Biochemist: The target is a DUF1425 domain-containing protein from Candidatus Hydrogenedentes: MDIRIFRMALVMTAAFTGMAVLSGCGVGTIKMKVVNNGDLPITGVQVYDPPAQGEVPGPDAEINRMPLDGAGYTRPIAVDDAAVLPWFFQNRVYRVSVTFFRQDPQGAPVFETVVAANDLDLRAVRRGSTVTVTVTRGANNPGTFTYQVQNP

Our starting minibinder is: MKRLSEASQEKIRELYRESFGVSRKTPVEVVGVKEVSDDYVSVKLEVELPSGEIKERHLYVPRSYVEIVR

Computed backbone of the complex, before any changes:
Amino acid sequence: MDIRIFRMALVMTAAFTGMAVLSGCGVGTIKMKVVNNGDLPITGVQVYDPPAQGEVPGPDAEINRMPLDGAGYTRPIAVDDAAVLPWFFQNRVYRVSVTFFRQDPQGAPVFETVVAANDLDLRAVRRGSTVTVTVTRGANNPGTFTYQVQNP
Amino acid sequence: MKRLSEASQEKIRELYRESFGVSRKTPVEVVGVKEVSDDYVSVKLEVELPSGEIKERHLYVPRSYVEIVR
Repeated sequence: MDIRIFRMALVMTAAFTGMAVLSGCGVGTIKMKVVNNGDLPITGVQVYDPPAQGEVPGPDAEINRMPLDGAGYTRPIAVDDAAVLPWFFQNRVYRVSVTFFRQDPQGAPVFETVVAANDLDLRAVRRGSTVTVTVTRGANNPGTFTYQVQNP
Repeated sequence: MKRLSEASQEKIRELYRESFGVSRKTPVEVVGVKEVSDDYVSVKLEVELPSGEIKERHLYVPRSYVEIVR
């Protein structure tokens, strides 16, 4: 019966590349609104299953959940702004990482992807609701961020 | 349709690989650019993963970082 488990893993990977259809009839049930309460624009948000202790993250850790505009281009979540991610999530524990954009002293772009200090626990969130995740970047430690979660 | 100059496309590919720890062997192609504001652009990329799957990626860069041609 191990073949069945491997086949399920392949299906889940393929589904994630196309859209968030792994959560049943097309979508999961929980929406996520990201509020940027940090000091830099957010240009990436990754939400994925936490790896087992000591394991590397699976391929879903590379899936960017940023909203797209009508022309198919991402728009950053500006400082003090918010966006509802176009994906739906299940009642599970997720790991979250955020990519921040800045410019170095020469004006060149720099992208810093930081994993949240704590996993996002959606197990008790009511199905069909919107969870608000308010992201705060570490003021004196740019290699960190935290967030607060507001359930409906 | 606007596009990046060839030199800017290479600059963007290198920026992507360097910023995200991507192997120099990983194919990365610039497939589009859109001005987001007077000061910034969004660049659309296609990246071939080791699995052979092609993923869409986006970079947000200063307008002055690239040369846009018609």

Where do they meet?

Structural biologist: The binder's sheet lies against a target loop around Tyr73 and reaches target strand residues Thr43, Phe101 and Gln103. Its first helix covers the target's Pro109 and Phe111. All structures and binding outcomes here are computed, with no experiment behind them. Each candidate carries substitutions in the best design so far.

Biochemist: Tell me whether p.Ser19Asn/p.His58Phe/p.Val61Leu affects binding.

Structural biologist: It seems to: predicted binding improves, and all three are carried forward. On strand 3, Phe58 gives up histidine's hydrogen bond to the target's Gly72 backbone but packs against Gly72 and Leu68, besides Tyr73 and Thr74, plausibly a better nonpolar fit. Helical Asn19 and strand residue Leu61 retain contact with target Phe111 and Pro109, respectively. Credit cannot be divided.

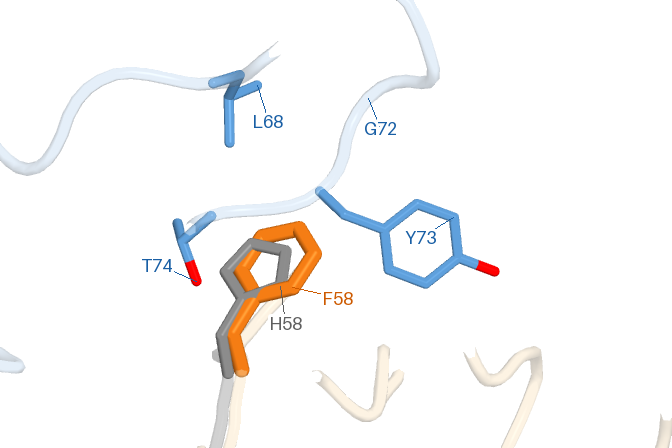
Binder p.His58Phe beside target Leu68 and Tyr73, with the old side chain gray, the new orange and the target blue. The close-ups each come from a single predicted structure, whose polar contacts are dashed; the text counts only contacts that most of the models share.

Biochemist: Would you expect p.Ser51His/p.Lys55His/p.Pro62Trp to loosen the hold?

Structural biologist: Yes, considerably, in the prediction. Neither histidine engages the target. Trp62, on strand 3, adds target Ala108 to proline's partners, and binder Asn19 gains a backbone partner in target Phe111. But binder Tyr40 loses its hydrogen bond to target Gln103, perhaps disturbed by the bulky ring.

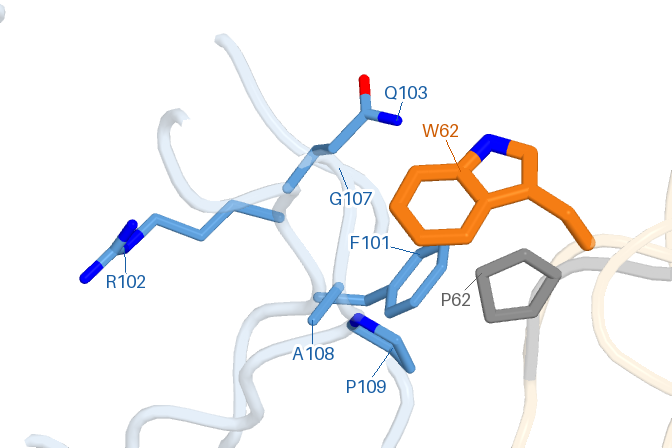
Binder p.Pro62Trp near target Phe101, Gln103 and Pro109.

Biochemist: Rank p.Val36Glu/p.Tyr40Ala/p.Pro50Gly against the best design so far.

Structural biologist: The existing design is predicted to bind far better; the candidate has no reliable placement. Alanine on strand 2 removes the ring against target Phe101 and the hydroxyl bonding to Gln103, a likely cost. Glu36 replaces a strand valine touching target Arg75, while Gly50 may slacken a loop.

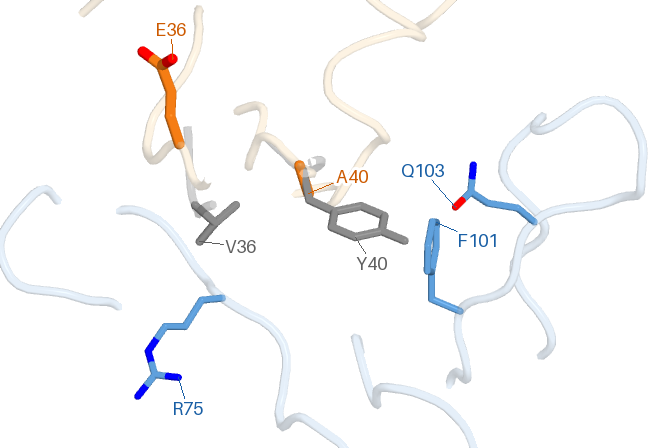
Binder p.Tyr40Ala/p.Val36Glu overlaid on the earlier pose, near target Arg75, Phe101 and Gln103.

Biochemist: Should p.Phe20Tyr/p.Lys44Arg/p.Tyr60Phe go into affinity maturation?

Structural biologist: Not as a set: predicted binding drops sharply, leaving the pose uncertain. Helical Phe20 contacts target Phe111, strand 2's Lys44 hydrogen-bonds to the target's Gly72 backbone, and strand 3's Tyr60 rests on target Thr43, Pro76 and Phe101. The changes are conservative, and the contacts identify no culprit.

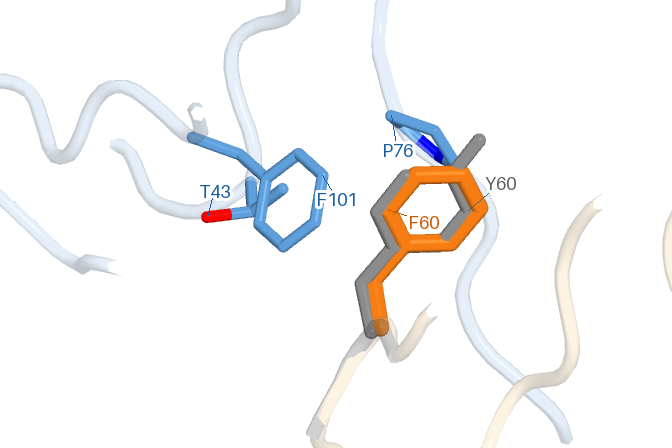
Binder p.Tyr60Phe overlaid on the earlier pose, near target Thr43, Pro76 and Phe101.

Biochemist: Is the binder worse after p.Lys34Trp/p.Ser51Asn/p.Tyr65Met?

Structural biologist: Yes, much worse as modelled, without a dependable pose. Tryptophan cannot replace the salt bridge from Lys34, on strand 1, to target Asp69. Methionine removes a loop ring lying on target Ala108 and Pro109. Ser51 has no lasting contact to lose.

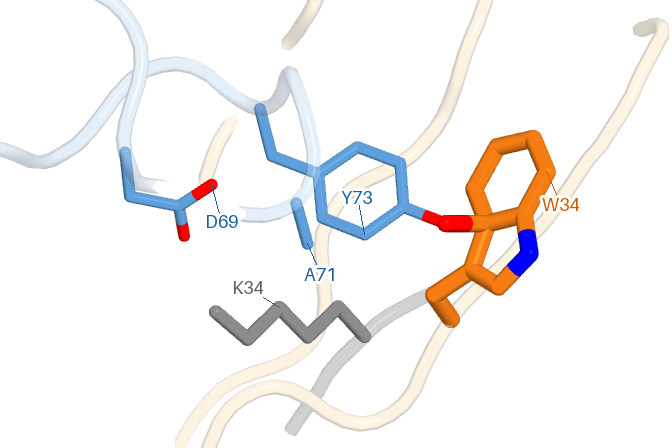
Binder p.Lys34Trp near target Asp69, Ala71 and Tyr73.

Biochemist: What consequence does p.Gly32Glu/p.Lys44Glu/p.Lys55Leu have?

Structural biologist: Predicted binding becomes far weaker, and no clear complex emerges. Glu44 cannot donate lysine's hydrogen bond to target Gly72. Glu32, replacing a strand glycine that grazes target Tyr73, adds another negative charge near a loop already carrying Asp69. Lys55 has no regular partner.

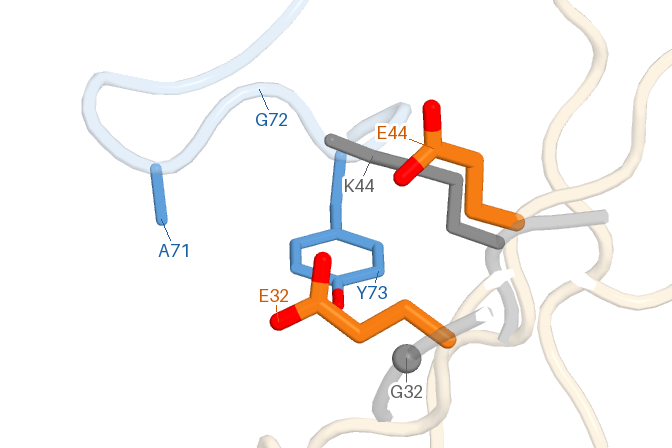
Binder p.Lys44Glu/p.Gly32Glu beside target Gly72 and Tyr73.

Biochemist: Does p.Phe20Trp/p.Lys34Arg/p.Lys44Met affect binding?

Structural biologist: It seems to: computed binding weakens greatly and the placement is unresolved. Met44 could still lie along target Tyr73 but lacks the amine for Gly72. Arg34 preserves charge while changing shape, and Trp20 enlarges the ring facing target Phe111.

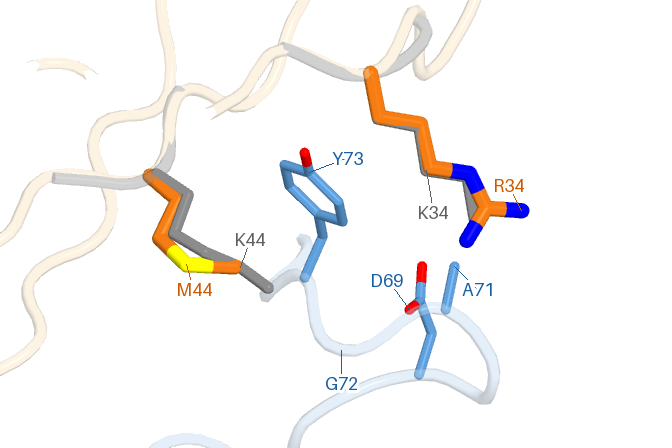
Binder p.Lys34Arg/p.Lys44Met overlaid on the earlier pose, near target Asp69, Gly72 and Tyr73.

Biochemist: Would p.Phe20Ser/p.Lys55Gln/p.Leu61Val loosen the grip?

Structural biologist: Yes, markedly, in the model. Ser20 loses phenylalanine's contact with target Phe111, the binder shifts, and its Ser42 leaves target Tyr73. Val61 still touches target Pro109, and Gln55 stays unengaged, so the missing ring is the likelier cause.

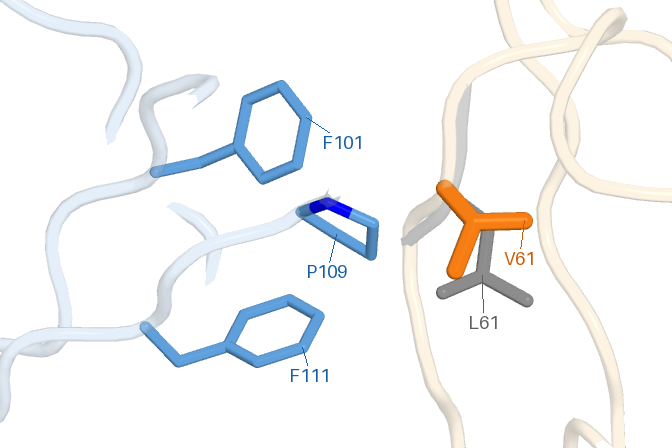
Binder p.Leu61Val near target Pro109 and Phe111, with the old binder overlaid on the new pose.

Biochemist: Which binds more strongly, p.Val22Glu/p.Lys34Arg/p.Leu61Phe or the best design so far?

Structural biologist: The latter, by a wide predicted margin; the candidate's position is doubtful. Phe61 may be too bulky against target Pro109, or Arg34 may fit poorly between target Asp69 and Tyr73. Glu22 charges a loop position without a stable contact.

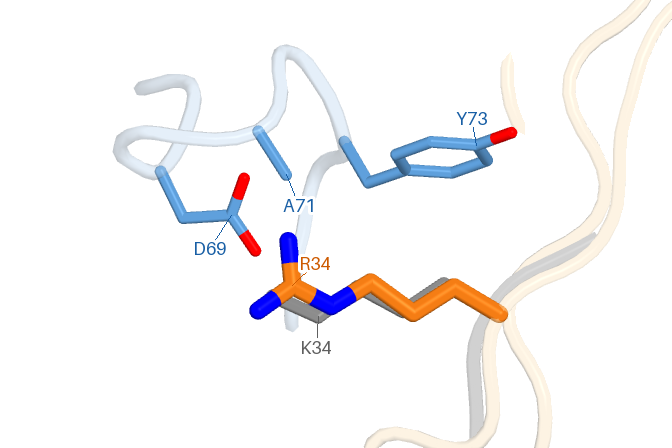
Binder p.Lys34Arg overlaid on the earlier pose, near target Asp69 and Tyr73.

Biochemist: Should we take p.Pro50Asn/p.Lys55Glu/p.Leu61Trp forward?

Structural biologist: No; it badly undermines predicted binding and yields no convincing pose. Only Leu61 has a consistent partner, target Pro109, so crowding by another aromatic is plausible. Losing the loop proline or reversing the charge at 55 could also matter.

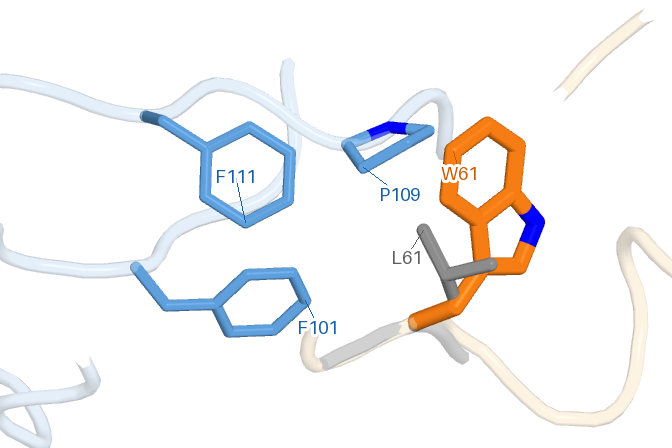
Binder p.Leu61Trp near target Phe101, Pro109 and Phe111.

Biochemist: Does p.Tyr40Gly/p.Arg57Tyr/p.Phe58Ile make a poorer binder?

Structural biologist: Yes, far poorer by prediction, with no trustworthy docking. Gly40 strips away the side chain serving target Phe101 and Gln103. On strand 3, Tyr57 cannot form arginine's salt bridge with target Glu62, and Ile58 removes the flat ring against the Tyr73 loop.

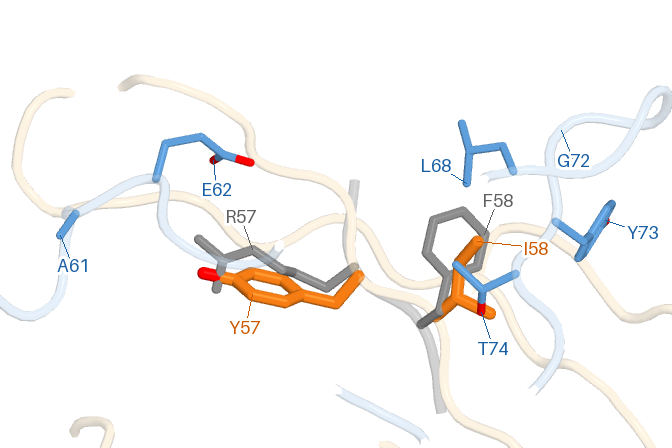
Binder p.Phe58Ile/p.Arg57Tyr overlaid on the earlier pose, near target Glu62, Leu68 and Tyr73.

Biochemist: What follows from p.Val33Met/p.Lys44Trp/p.Leu59Ile?

Structural biologist: Much weaker predicted binding and an unsettled pose. Trp44 puts a rigid ring where a slender lysine reaches target Gly72. Strand 1's Val33 bonds to target Tyr73 through its backbone, which methionine retains in principle. Ile59 reshapes a strand 3 contact with target Phe111.

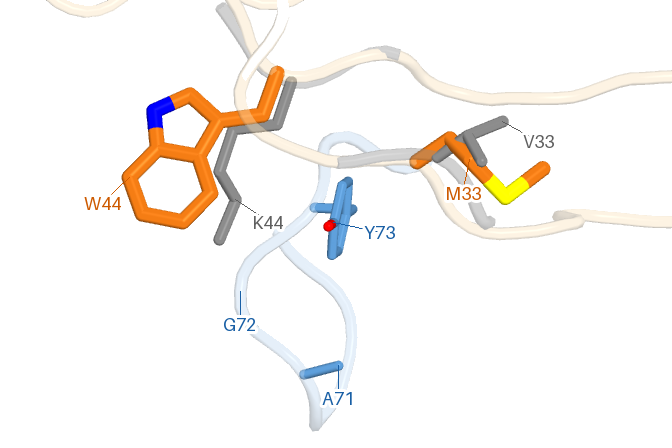
Binder p.Lys44Trp/p.Val33Met beside target Gly72 and Tyr73.

Biochemist: Tell me whether p.Asn19Asp/p.Arg57Gln/p.Phe58Trp changes binding.

Structural biologist: It seems to: modelled binding falls steeply, with no credible arrangement. Asp19 brings charge beside the target's nonpolar Phe111, Gln57 forfeits the salt bridge to target Glu62, and Trp58 may overfill the space by target Leu68.

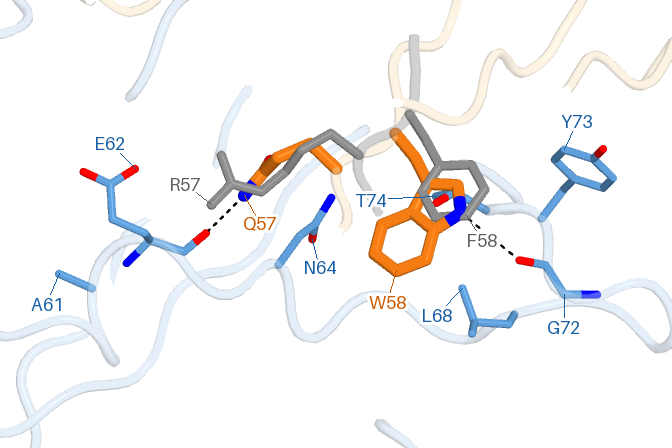
Binder p.Phe58Trp/p.Arg57Gln near target Glu62, Leu68 and Tyr73.

Biochemist: Would you expect p.Phe20Lys/p.Lys44Ala/p.Ser51Asp to loosen the hold?

Structural biologist: Yes, greatly; the prediction cannot place the binder with confidence. Ala44 is too short to bond to target Gly72, and Lys20 trades a ring for a charge beside target Phe111. Asp51 alters a noncontacting loop position.

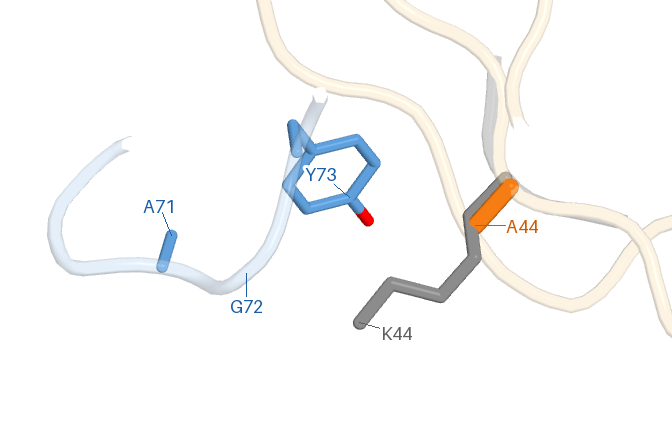
Binder p.Lys44Ala beside target Gly72 and Tyr73.

Biochemist: Rank p.Leu15Arg/p.Pro50Ala/p.Tyr65Phe against the best design so far.

Structural biologist: The candidate is predicted to be far weaker. Helical residue 15 leaves target Phe111 and, as arginine, bonds to the Pro109 backbone. Phe65 loses target Ala108, and Ala50 touches nothing consistently. The binder shifts: its Leu61 gains target Phe111, but its Tyr40 and Lys44 lose their hydrogen bonds, probably outweighing the gains.

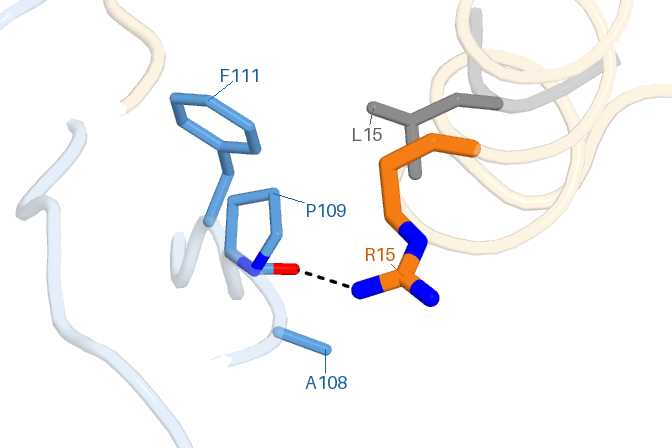
Binder p.Leu15Arg near target Pro109 and Phe111.

Biochemist: Does p.Lys34Trp/p.Tyr40Gly/p.Pro62Gln belong in affinity maturation?

Structural biologist: No; predicted binding suffers heavily and the pose is undetermined. Trp34 removes the charge paired with target Asp69, while Gly40 and Gln62 remove two rings that sit against target Phe101 and Gln103.

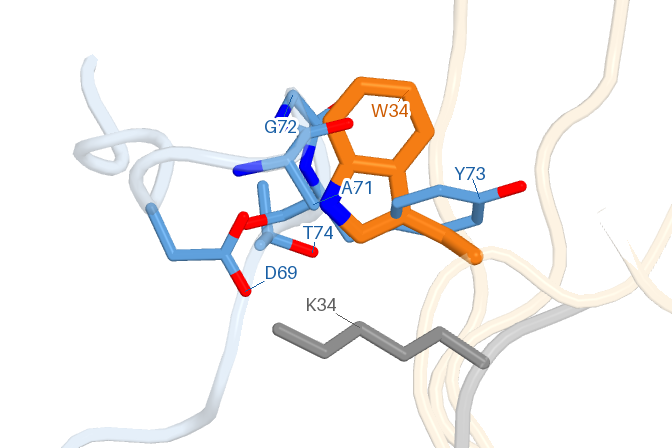
Binder p.Lys34Trp overlaid on the earlier pose, near target Asp69 and Tyr73.

Biochemist: Is binding worse after p.Tyr40Trp/p.Arg57Gln/p.Tyr60Lys?

Structural biologist: Yes, far worse as computed, again without a firm placement. Lys60 puts a charge on the largely nonpolar patch of target Thr43, Pro76 and Phe101. Trp40 lacks the hydroxyl for target Gln103, and Gln57 the charge for Glu62.

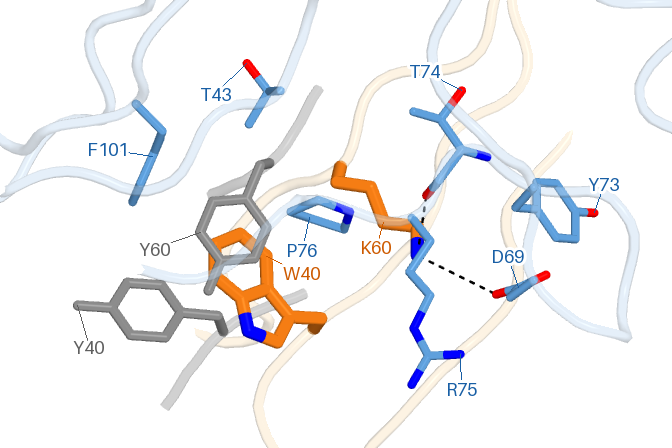
Binder p.Tyr60Lys/p.Tyr40Trp near target Thr43, Pro76 and Phe101.

Biochemist: What consequence does p.Met1Gly/p.Arg57Lys/p.Tyr60Phe have?

Structural biologist: Predicted binding becomes stronger, and all three are kept. Phe60 retains target Thr43, Pro76 and Phe101, so the hydroxyl looks dispensable, and the earlier setback with p.Tyr60Phe probably reflects its companions. Lys57 loses the salt bridge to target Glu62, which now pairs with binder Lys55. Terminal Gly1 makes no contact. No substitution can claim the gain alone.

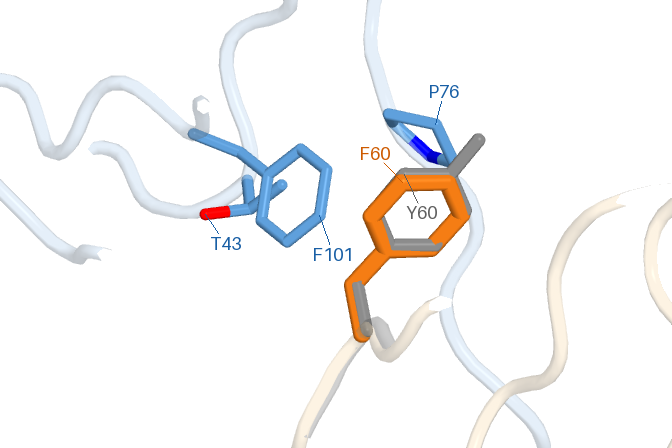
Binder p.Tyr60Phe against target Thr43, Pro76 and Phe101.

Biochemist: Which design comes out best?

Structural biologist: That last candidate, with a confidently modelled interface and far better predicted binding than the start: GKRLSEASQEKIRELYRENFGVSRKTPVEVVGVKEVSDDYVSVKLEVELPSGEIKEKFLFLPRSYVEIVR

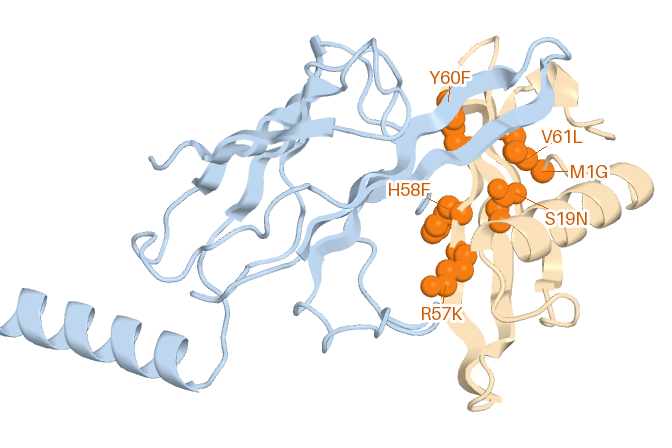
The final complex, target pale blue and binder pale orange, with side chains differing from the start as orange spheres.

Biochemist: So what does this target want?

Structural biologist: The predictions favor well-fitted nonpolar side chains with a few polar anchors. Against the target's Tyr73 loop, they favor binder Phe58, the Val33 backbone bond, and lysines at 34 and 44 for Asp69 and the Gly72 backbone. Around target Phe101, they favor binder Phe60, Pro62 and Tyr40, whose hydroxyl reaches Gln103. Target Pro109 and Phe111 suit the binder's Leu15, Phe20, Leu59, Leu61 and Tyr65, with neutral Asn19 alongside. The partner for target Glu62 can vary.

They disfavor replacing binder Lys34, Lys44, Phe20 or Tyr40, adding bulk at 58, 61 or 62, and placing charge on the nonpolar patches. Since substitutions always come in groups, each preference remains an inference.